# Fitting a nanobody to an acyl carrier protein

How does a binder cover an oily patch when acidic side chains lie all around it? This site on an acyl carrier protein from Eubacteriales poses that problem: its helices expose hydrophobic groups that benefit from burial beside carboxylates that prefer water.

The target sequence is: MDPQKNDLTEQEELKILGEILEAYIDTPIEKDAFLISDLGLDSFLIVYFISEVDDRFGVTIEMPEHVEYMTVQDVLDQLNQKN

The starting nanobody is: QVQLQESGGGLVQAGGSLRLSCAASGRTDSILVMGWYRQAPGKEREFVATISRRGVTLYADSVKGRFTISRDNAKNTVYLQMNSLKPEDTAVYYCAAGVLDGSSGPGRPGSLEIYWGQGTQVTVSS

Predicted starting complex, target first:
């Protein structure tokens, strides 16, 4: 496979999100996973995770009003607006 | 080792405001997140607000729109501005810091250890 070089594909973004959380969760990260109810992140880990995402991608992820409904896909959606 | 000192608690009328401060000392360069928890008599300690070194914030639903967390990285201090206080906000408020544990092994970047302050009492009278 010889893909054209863009900043990042969605698969590459998902892999990086998984690497940030690798030390804290045992499950592979799925796009539809809720950060709290599926991945088990507490208030400190969510803030840490988003801060690391901001650093790795050079972005500012906006926290939703109801973080209990935030998914991995919500993060990916914001990353994909930075092309 | 990180040490946390809270201040700014007290007695206030419902509808009033208070500003809590938490100064961190010791190995403050290892602090990744700071926040506030509270514990009312007979209840479990509950999350109030958290802020990262970059200013990413998270609030409990019960305080959204009324409380604001902020951070002064130069002073290693986090603040909690509490407005529109209600009697149900009465609690001991604890500062907390999440620190990357330097004892984590190779291949694991670290885990967050939580350090706690001694608490400051906030009492809201009706």
């Amino acid at each position: 496979m010889d893909p054209q070089k863009n900043d990042l594909t969605e698969q590459e973004e998902l892999k990086i999100l998984g690497e940030i959380l690798e030390a804290y969760i045992d499950t592979p990260i799925e796009k539809d996973a809720f950060l709290i109810s599926d991945l088990g992140l507490d208030s400190f880990l969510i803030v840490y995770f988003i801060s690391e995402v901001d650093d790795r991608f050079g972005v500012t992820i906006e926290m939703p009003e109801h973080v209990e409904y935030m998914t991995v896909q919500d993060v990916l959606d914001q990353l994909n607006q930075k092309n | 080792q990180v040490q946390l000192q809270e201040s700014g608690g007290g007695l206030v009328q419902a509808g009033g405001s208070l500003r809590l401060s938490c100064a961190a000392s010791g190995r403050t360069d290892s602090i990744l997140v700071m926040g506030w928890y509270r514990q009312a008599p007979g209840k479990e300690r509950e999350f109030v607000a958290t802020i990262s070194r970059r200013g990413v914030t998270l609030y409990a639903d019960s305080v959204k729109g009324r409380f604001t967390i902020s951070r002064d990285n130069a002073k290693n201090t986090v603040y909690l501005q509490m407005n529109s206080l209600k009697p149900e906000d009465t609690a001991v408020y604890y500062c907390a810091a999440g620190v990357l544990d330097g004892s984590s092994g190779p291949g694991r970047p670290g885990s967050l250890e939580i350090y706690w302050g001694q608490g400051t009492q906030v009492t809201v009278s009706s």

Every structure and binding outcome here comes from a model, and none is measured. Numbering runs sequentially along each chain, without an antibody scheme, and residues are the binder's unless assigned to the target. Each mutant is built on the running best and compared with it.

## 1. A97I and I114R

Should you prioritize A97I with I114R? Yes, predicted binding rises, and this becomes the running best. In CDR3, Ile114 rests against target Phe44, whereas Arg114 forms a salt bridge with target Asp42. Position 97 only grazes Phe44 either way. The charge pair may help, but neither swap is tested alone.

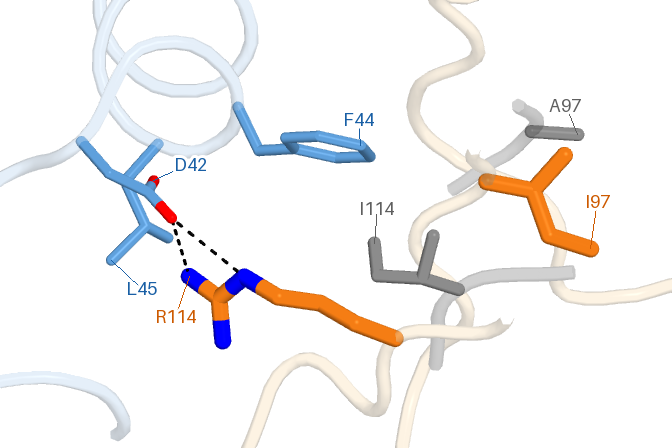
I114R and A97I near target Asp42, Phe44 and Leu45, with old side chains gray, new ones orange and target residues blue. The close-ups each come from a single predicted structure, whose polar contacts are dashed; a bond that most other predictions lack is treated as absent in the text.

## 2. R54P and L112K

Do R54P and L112K make a weaker binder? Yes, the model predicts so. In CDR2, proline trades arginine's contact with target Asp55 for target Ser51, Asp54 and Thr60. Lys112 loses leucine's hold on target Phe44 and Leu45, plausibly because charge suits that oily surface poorly. The binder shifts, breaking framework hydrogen bonds to the target.

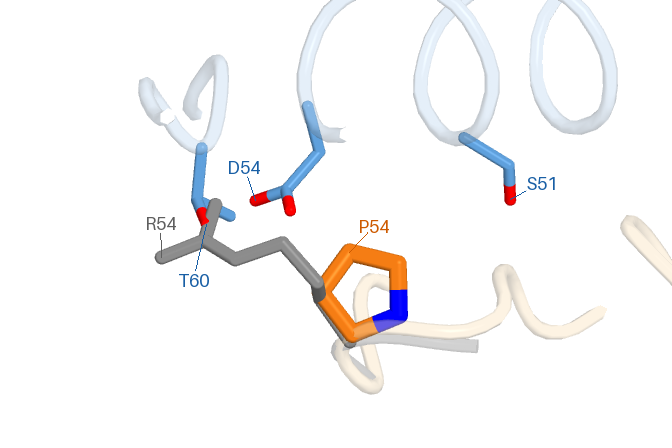
R54P near target Ser51, Asp54 and Thr60, with the old binder laid onto the new pose.

## 3. V56I and G110L

What do V56I and G110L do to binding? They are predicted to impair it. Ile56 in CDR2 exchanges target Val47 for Met63, and binder Thr50 also leaves Val47. Leu110 in CDR3 gains target Tyr24 and Tyr48, which may not repay the lost packing.

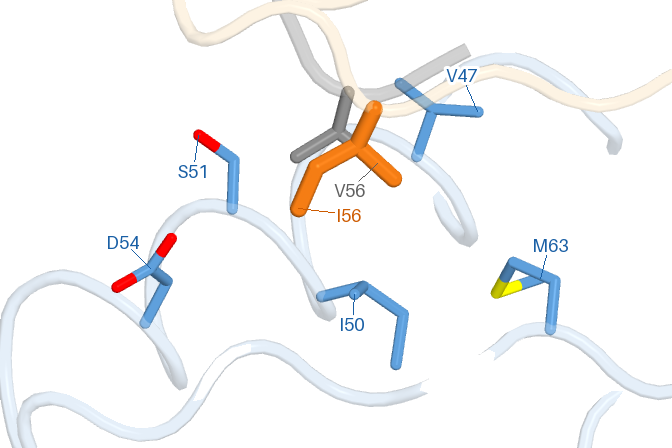
V56I among target Val47, Ile50, Ser51 and Met63.

## 4. V33A and R108S

Is V33A with R108S worth prioritizing? Yes, computed binding rises, and both swaps carry forward. The smaller Ala33 in CDR1 keeps target Phe44 but releases Val47 and Tyr48. Meanwhile Leu32 reaches target Tyr24 and Arg54 reaches target Ser51, perhaps because the loops have room to settle. Position 108 has no lasting contact in either form.

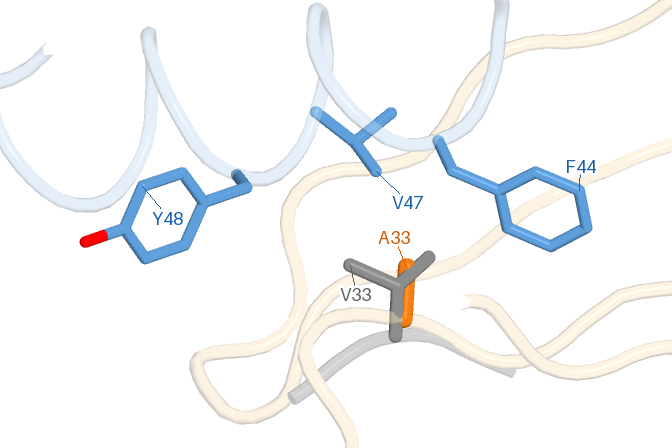
V33A beside target Phe44, Val47 and Tyr48.

## 5. M34Y and A96W

Do M34Y and A96W weaken the binder? Yes, modelled binding is weaker. Tyr34 makes no stable contact. Trp96 meets target Phe44 as alanine does, but framework Tyr37 loses both that ring and its hydrogen bond to target Ser43, suggesting that the bulky indole crowds it out.

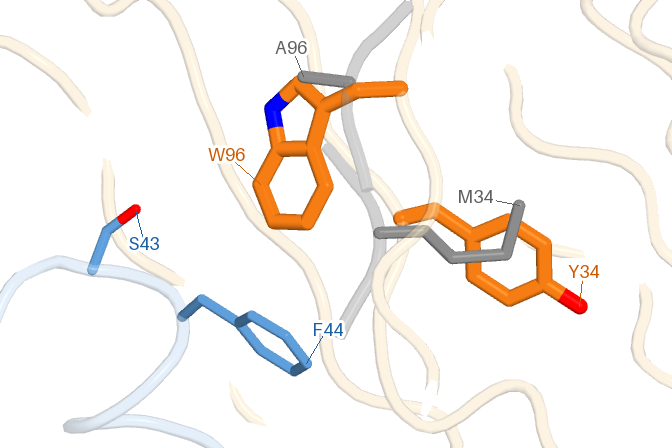
A96W and M34Y near target Ser43 and Phe44.

## 6. M34V and T57Y

How do M34V and T57Y affect binding? They impair it in the prediction. Position 34 still skims target Phe44, and position 57 still skims target Val47 and Met63. Leu32 leaves target Tyr24, but the contacts otherwise explain little.

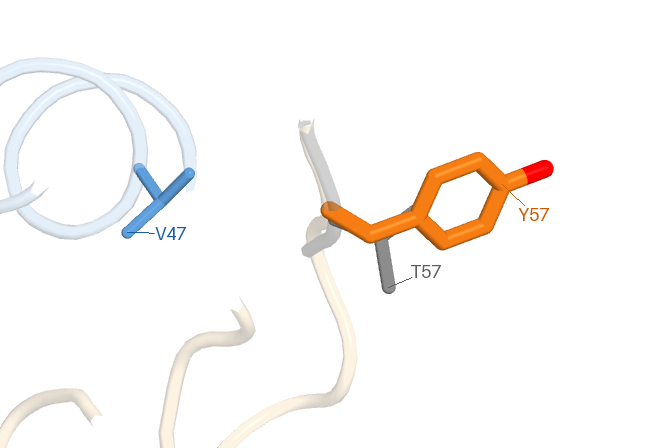
T57Y beside target Val47.

## 7. I51R and S111W

Should I51R with S111W be a priority? No, predicted binding falls. Arg51, like isoleucine, only brushes target Val47, and Trp111 stays at the fringe near target Ala23 and Tyr24. These faint contacts offer no clear cause.

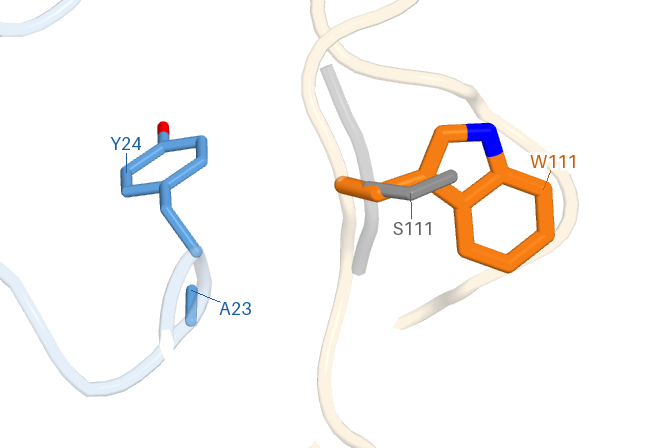
S111W near target Ala23 and Tyr24.

## 8. G98L and G110E

Do G98L and G110E make a weaker binder? No, computed binding is about the same, and the running best stays. Leu98 in CDR3 settles against target Phe44, while Glu110 finds no partner. Ala33 loses Phe44, and Leu112 replaces Leu32 and Leu100 on target Tyr24, so gains and losses may cancel.

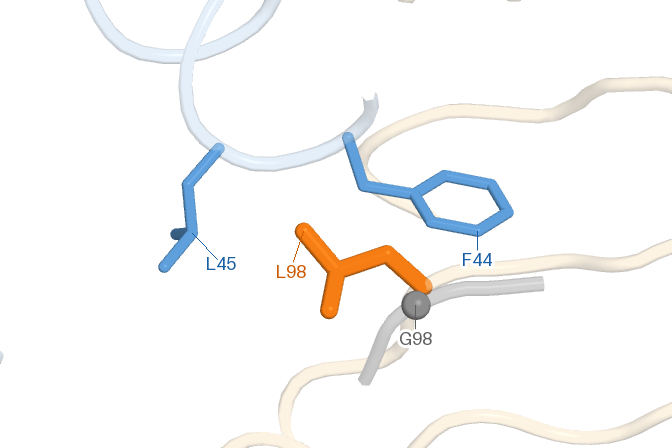
G98L beside target Phe44 and Leu45.

## 9. P109A and R114E

What do P109A and R114E do to binding? They leave it essentially unchanged in the model, and neither is kept. Ala109 gives up only glancing contacts. Glu114 replaces the salt bridge to target Asp42 with a like charge, yet still lies against target Phe44. The bridge therefore seems dispensable.

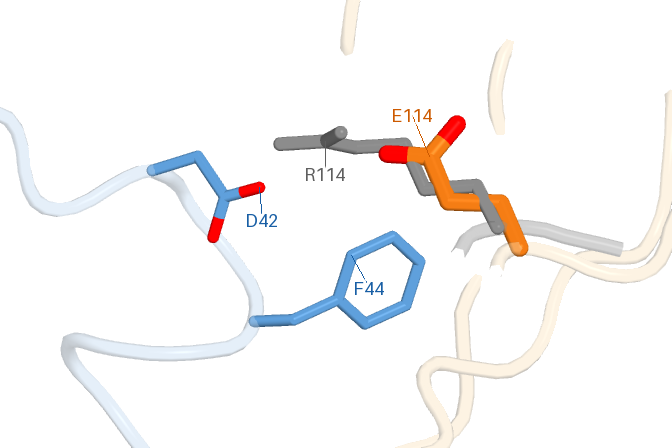
R114E near target Asp42 and Phe44.

## 10. V56I and I97A

Would you prioritize V56I with I97A? Better not, since expected binding falls. Ile56 keeps target Val47, Ile50 and Ser51, and position 97 remains marginal to target Phe44, so the contacts leave the decline unexplained.

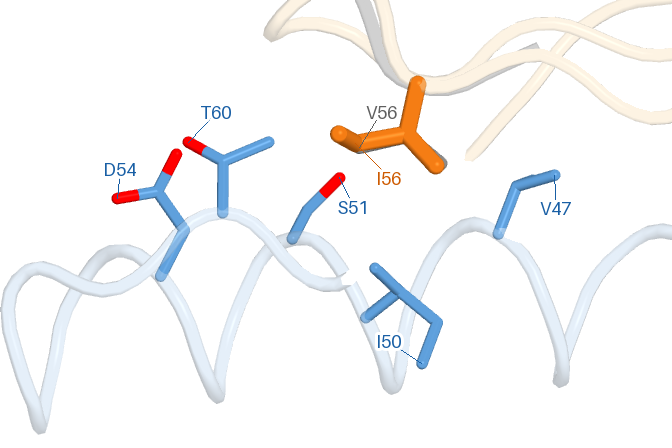
V56I beside target Val47, Ile50 and Ser51.

## 11. R54F and I97L

Do R54F and I97L weaken the binder? Yes, predicted binding is far weaker. Phenylalanine cannot replace arginine's salt bridge to target Asp55 and scarcely reaches target Ser51. Leu97 stays peripheral, making the lost charge pair the likelier cause.

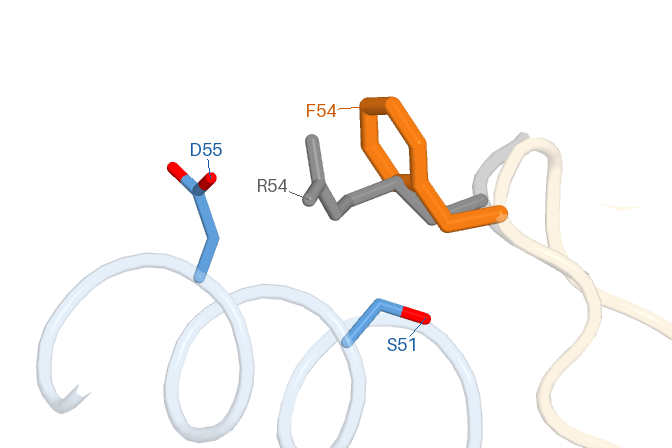
R54F near target Ser51 and Asp55.

## 12. A33V and R114T

How do A33V and R114T change binding? Hardly at all in the prediction, so the running best stands. Val33 regains target Val47 and Tyr48, while Thr114 keeps target Phe44 without the salt bridge. Neither Ala33 nor Arg114 appears essential.

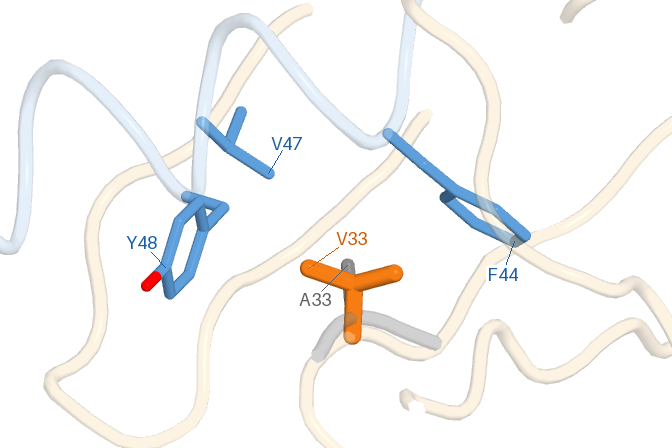
A33V beside target Phe44, Val47 and Tyr48.

## 13. S52T and P109A

Does S52T with P109A deserve priority? No, predicted binding falls steeply, and the model cannot place the binder reliably. Ser52 in CDR2 sits against target Val47, where threonine's extra methyl may not fit. P109A is tolerated in mutant 9, which points suspicion at S52T.

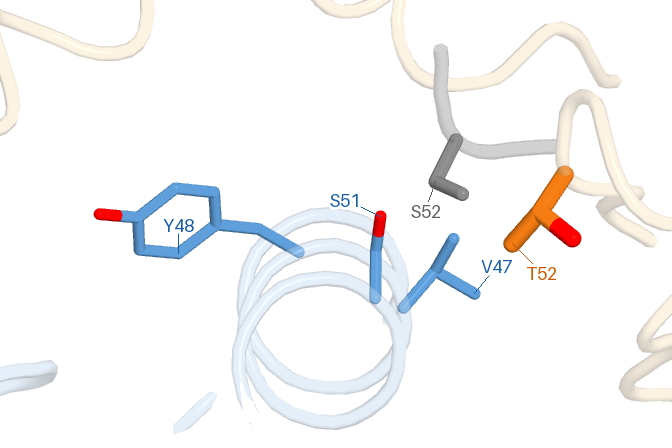
S52T near target Val47, Tyr48 and Ser51.

## 14. R53W and G98L

Do R53W and G98L make a weaker binder? No, a stronger one by prediction, and it becomes the running best. Arg53 has no steady partner, whereas tryptophan lays its broad ring against target Tyr48, Ser51 and Glu52. Leu98 covers target Phe44, which glycine hardly reaches, and Arg54 gains target Asp54. G98L brings no net gain in mutant 8, so Trp53 plausibly contributes more, though it is not isolated.

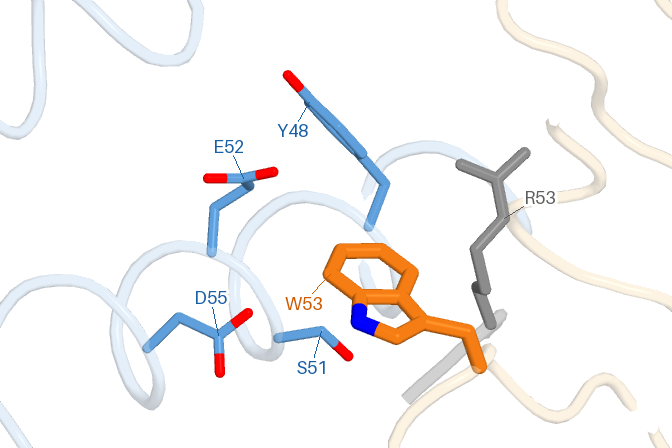
R53W among target Tyr48, Ser51, Glu52 and Asp55.

## 15. S52R and R54K

What do S52R and R54K do to binding? They severely impair it in the model, leaving no trustworthy complex. In the running best, Ser52 hydrogen-bonds to target Ser51 and Arg54 pairs with target Asp54 and Asp55. Lysine preserves the charge, so crowding at position 52 is a reasonable guess.

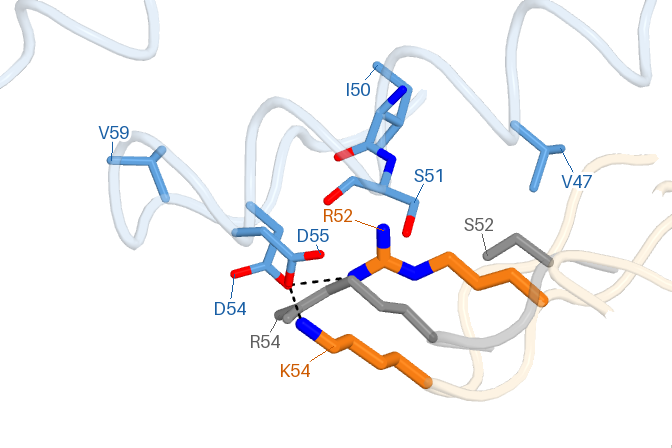
S52R and R54K near target Val47, Ser51, Asp54 and Asp55.

## 16. S52D and R54N

Should you prioritize S52D with R54N? No, computed binding drops sharply, and the binder's placement is uncertain. Adding a carboxylate while removing a positive charge probably suits the acidic stretch around target Asp54 and Asp55 badly.

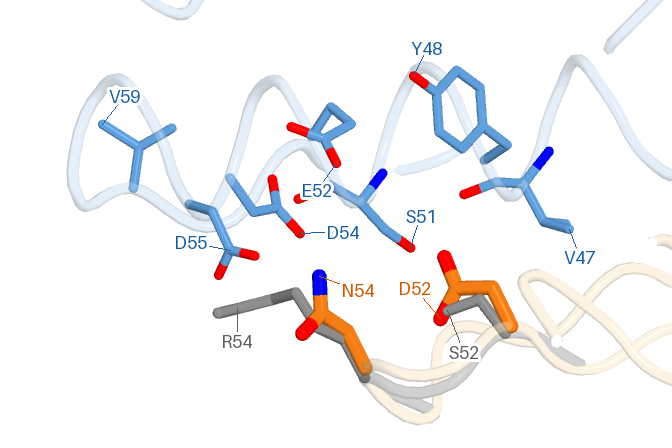
R54N and S52D laid onto the earlier design's pose, near target Ser51, Glu52, Asp54 and Asp55.

## 17. G35Y and W53Y

Do G35Y and W53Y weaken the binder? Yes, greatly, according to the model, which finds no dependable arrangement. Tyr53 offers a smaller ring than the tryptophan lying on target Tyr48. Tyr35 adds bulk where a CDR1 glycine just brushes target Phe44. Either swap could be responsible.

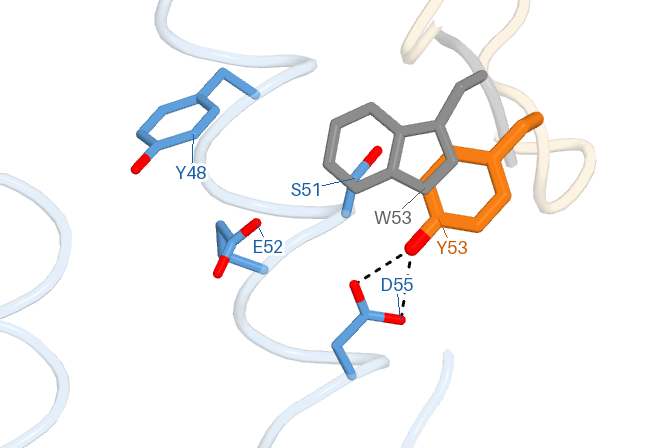
W53Y near target Tyr48, Ser51 and Glu52.

## 18. W53R and I97A

How do W53R and I97A affect binding? They are expected to impair it. Arg53 surrenders tryptophan's contacts with target Tyr48, Ser51 and Glu52, while position 97 stays marginal. That supports a role for Trp53, although I97A also accompanies the decline in mutant 10.

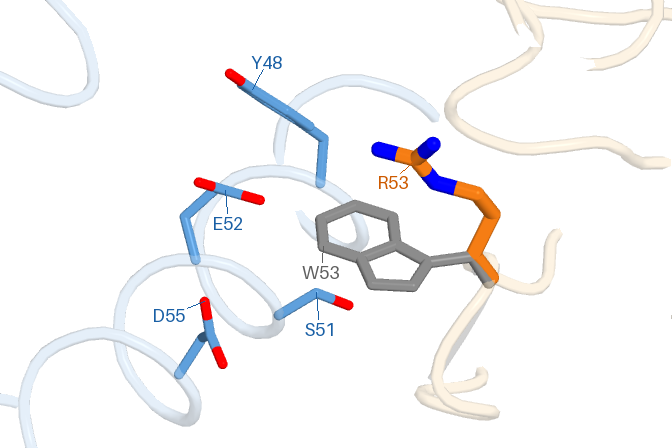
W53R beside target Tyr48, Ser51 and Glu52.

## 19. R54S and L58H

Is R54S with L58H one to prioritize? No, predicted binding falls a long way. Ser54 hydrogen-bonds to target Ser51 but forfeits the salt bridges to target Asp54 and Asp55. The more polar His58 keeps target Val67 and trades Ser43 and Ile46 for Met63. Lost charge pairing and altered packing may both count.

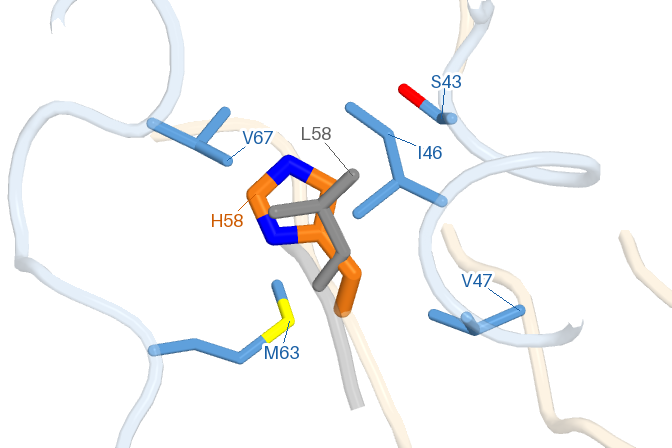
L58H among target Ser43, Ile46, Met63 and Val67.

## What this target wants

Mutant 14 is the best overall. It carries V33A, R53W, A97I, G98L, R108S and I114R, and is predicted to bind far better than the start, with a confidently modelled interface.

Its sequence is: QVQLQESGGGLVQAGGSLRLSCAASGRTDSILAMGWYRQAPGKEREFVATISWRGVTLYADSVKGRFTISRDNAKNTVYLQMNSLKPEDTAVYYCAILVLDGSSGPGSPGSLERYWGQGTQVTVSS

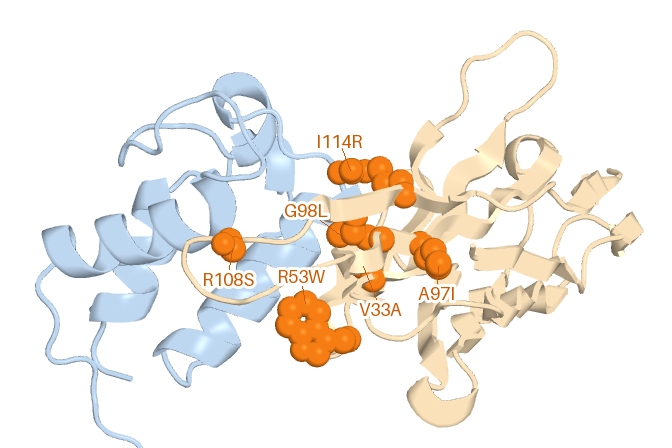
The final complex, with the target pale blue, the binder pale orange and side chains that differ from the start as orange spheres.

The predictions favor a hydrophobic enclosure for target Phe44, built from Ala33, Tyr37, Thr50, Ala96 and Leu98, with Tyr37 also hydrogen-bonding to target Ser43. In CDR2, they favor a small serine at 52, a broad aromatic at 53 against target Tyr48, and arginine at 54 facing target Asp54 and Asp55. The aliphatic Val56 and Leu58 complete the packing, while position 114 tolerates either charge.

Because the swaps come in pairs, advice about single positions remains an inference. Still, the predictions argue against enlarging Ser52, replacing Arg54, lengthening Val56, returning Ile97 to alanine, or forcing large rings into positions 35 and 96.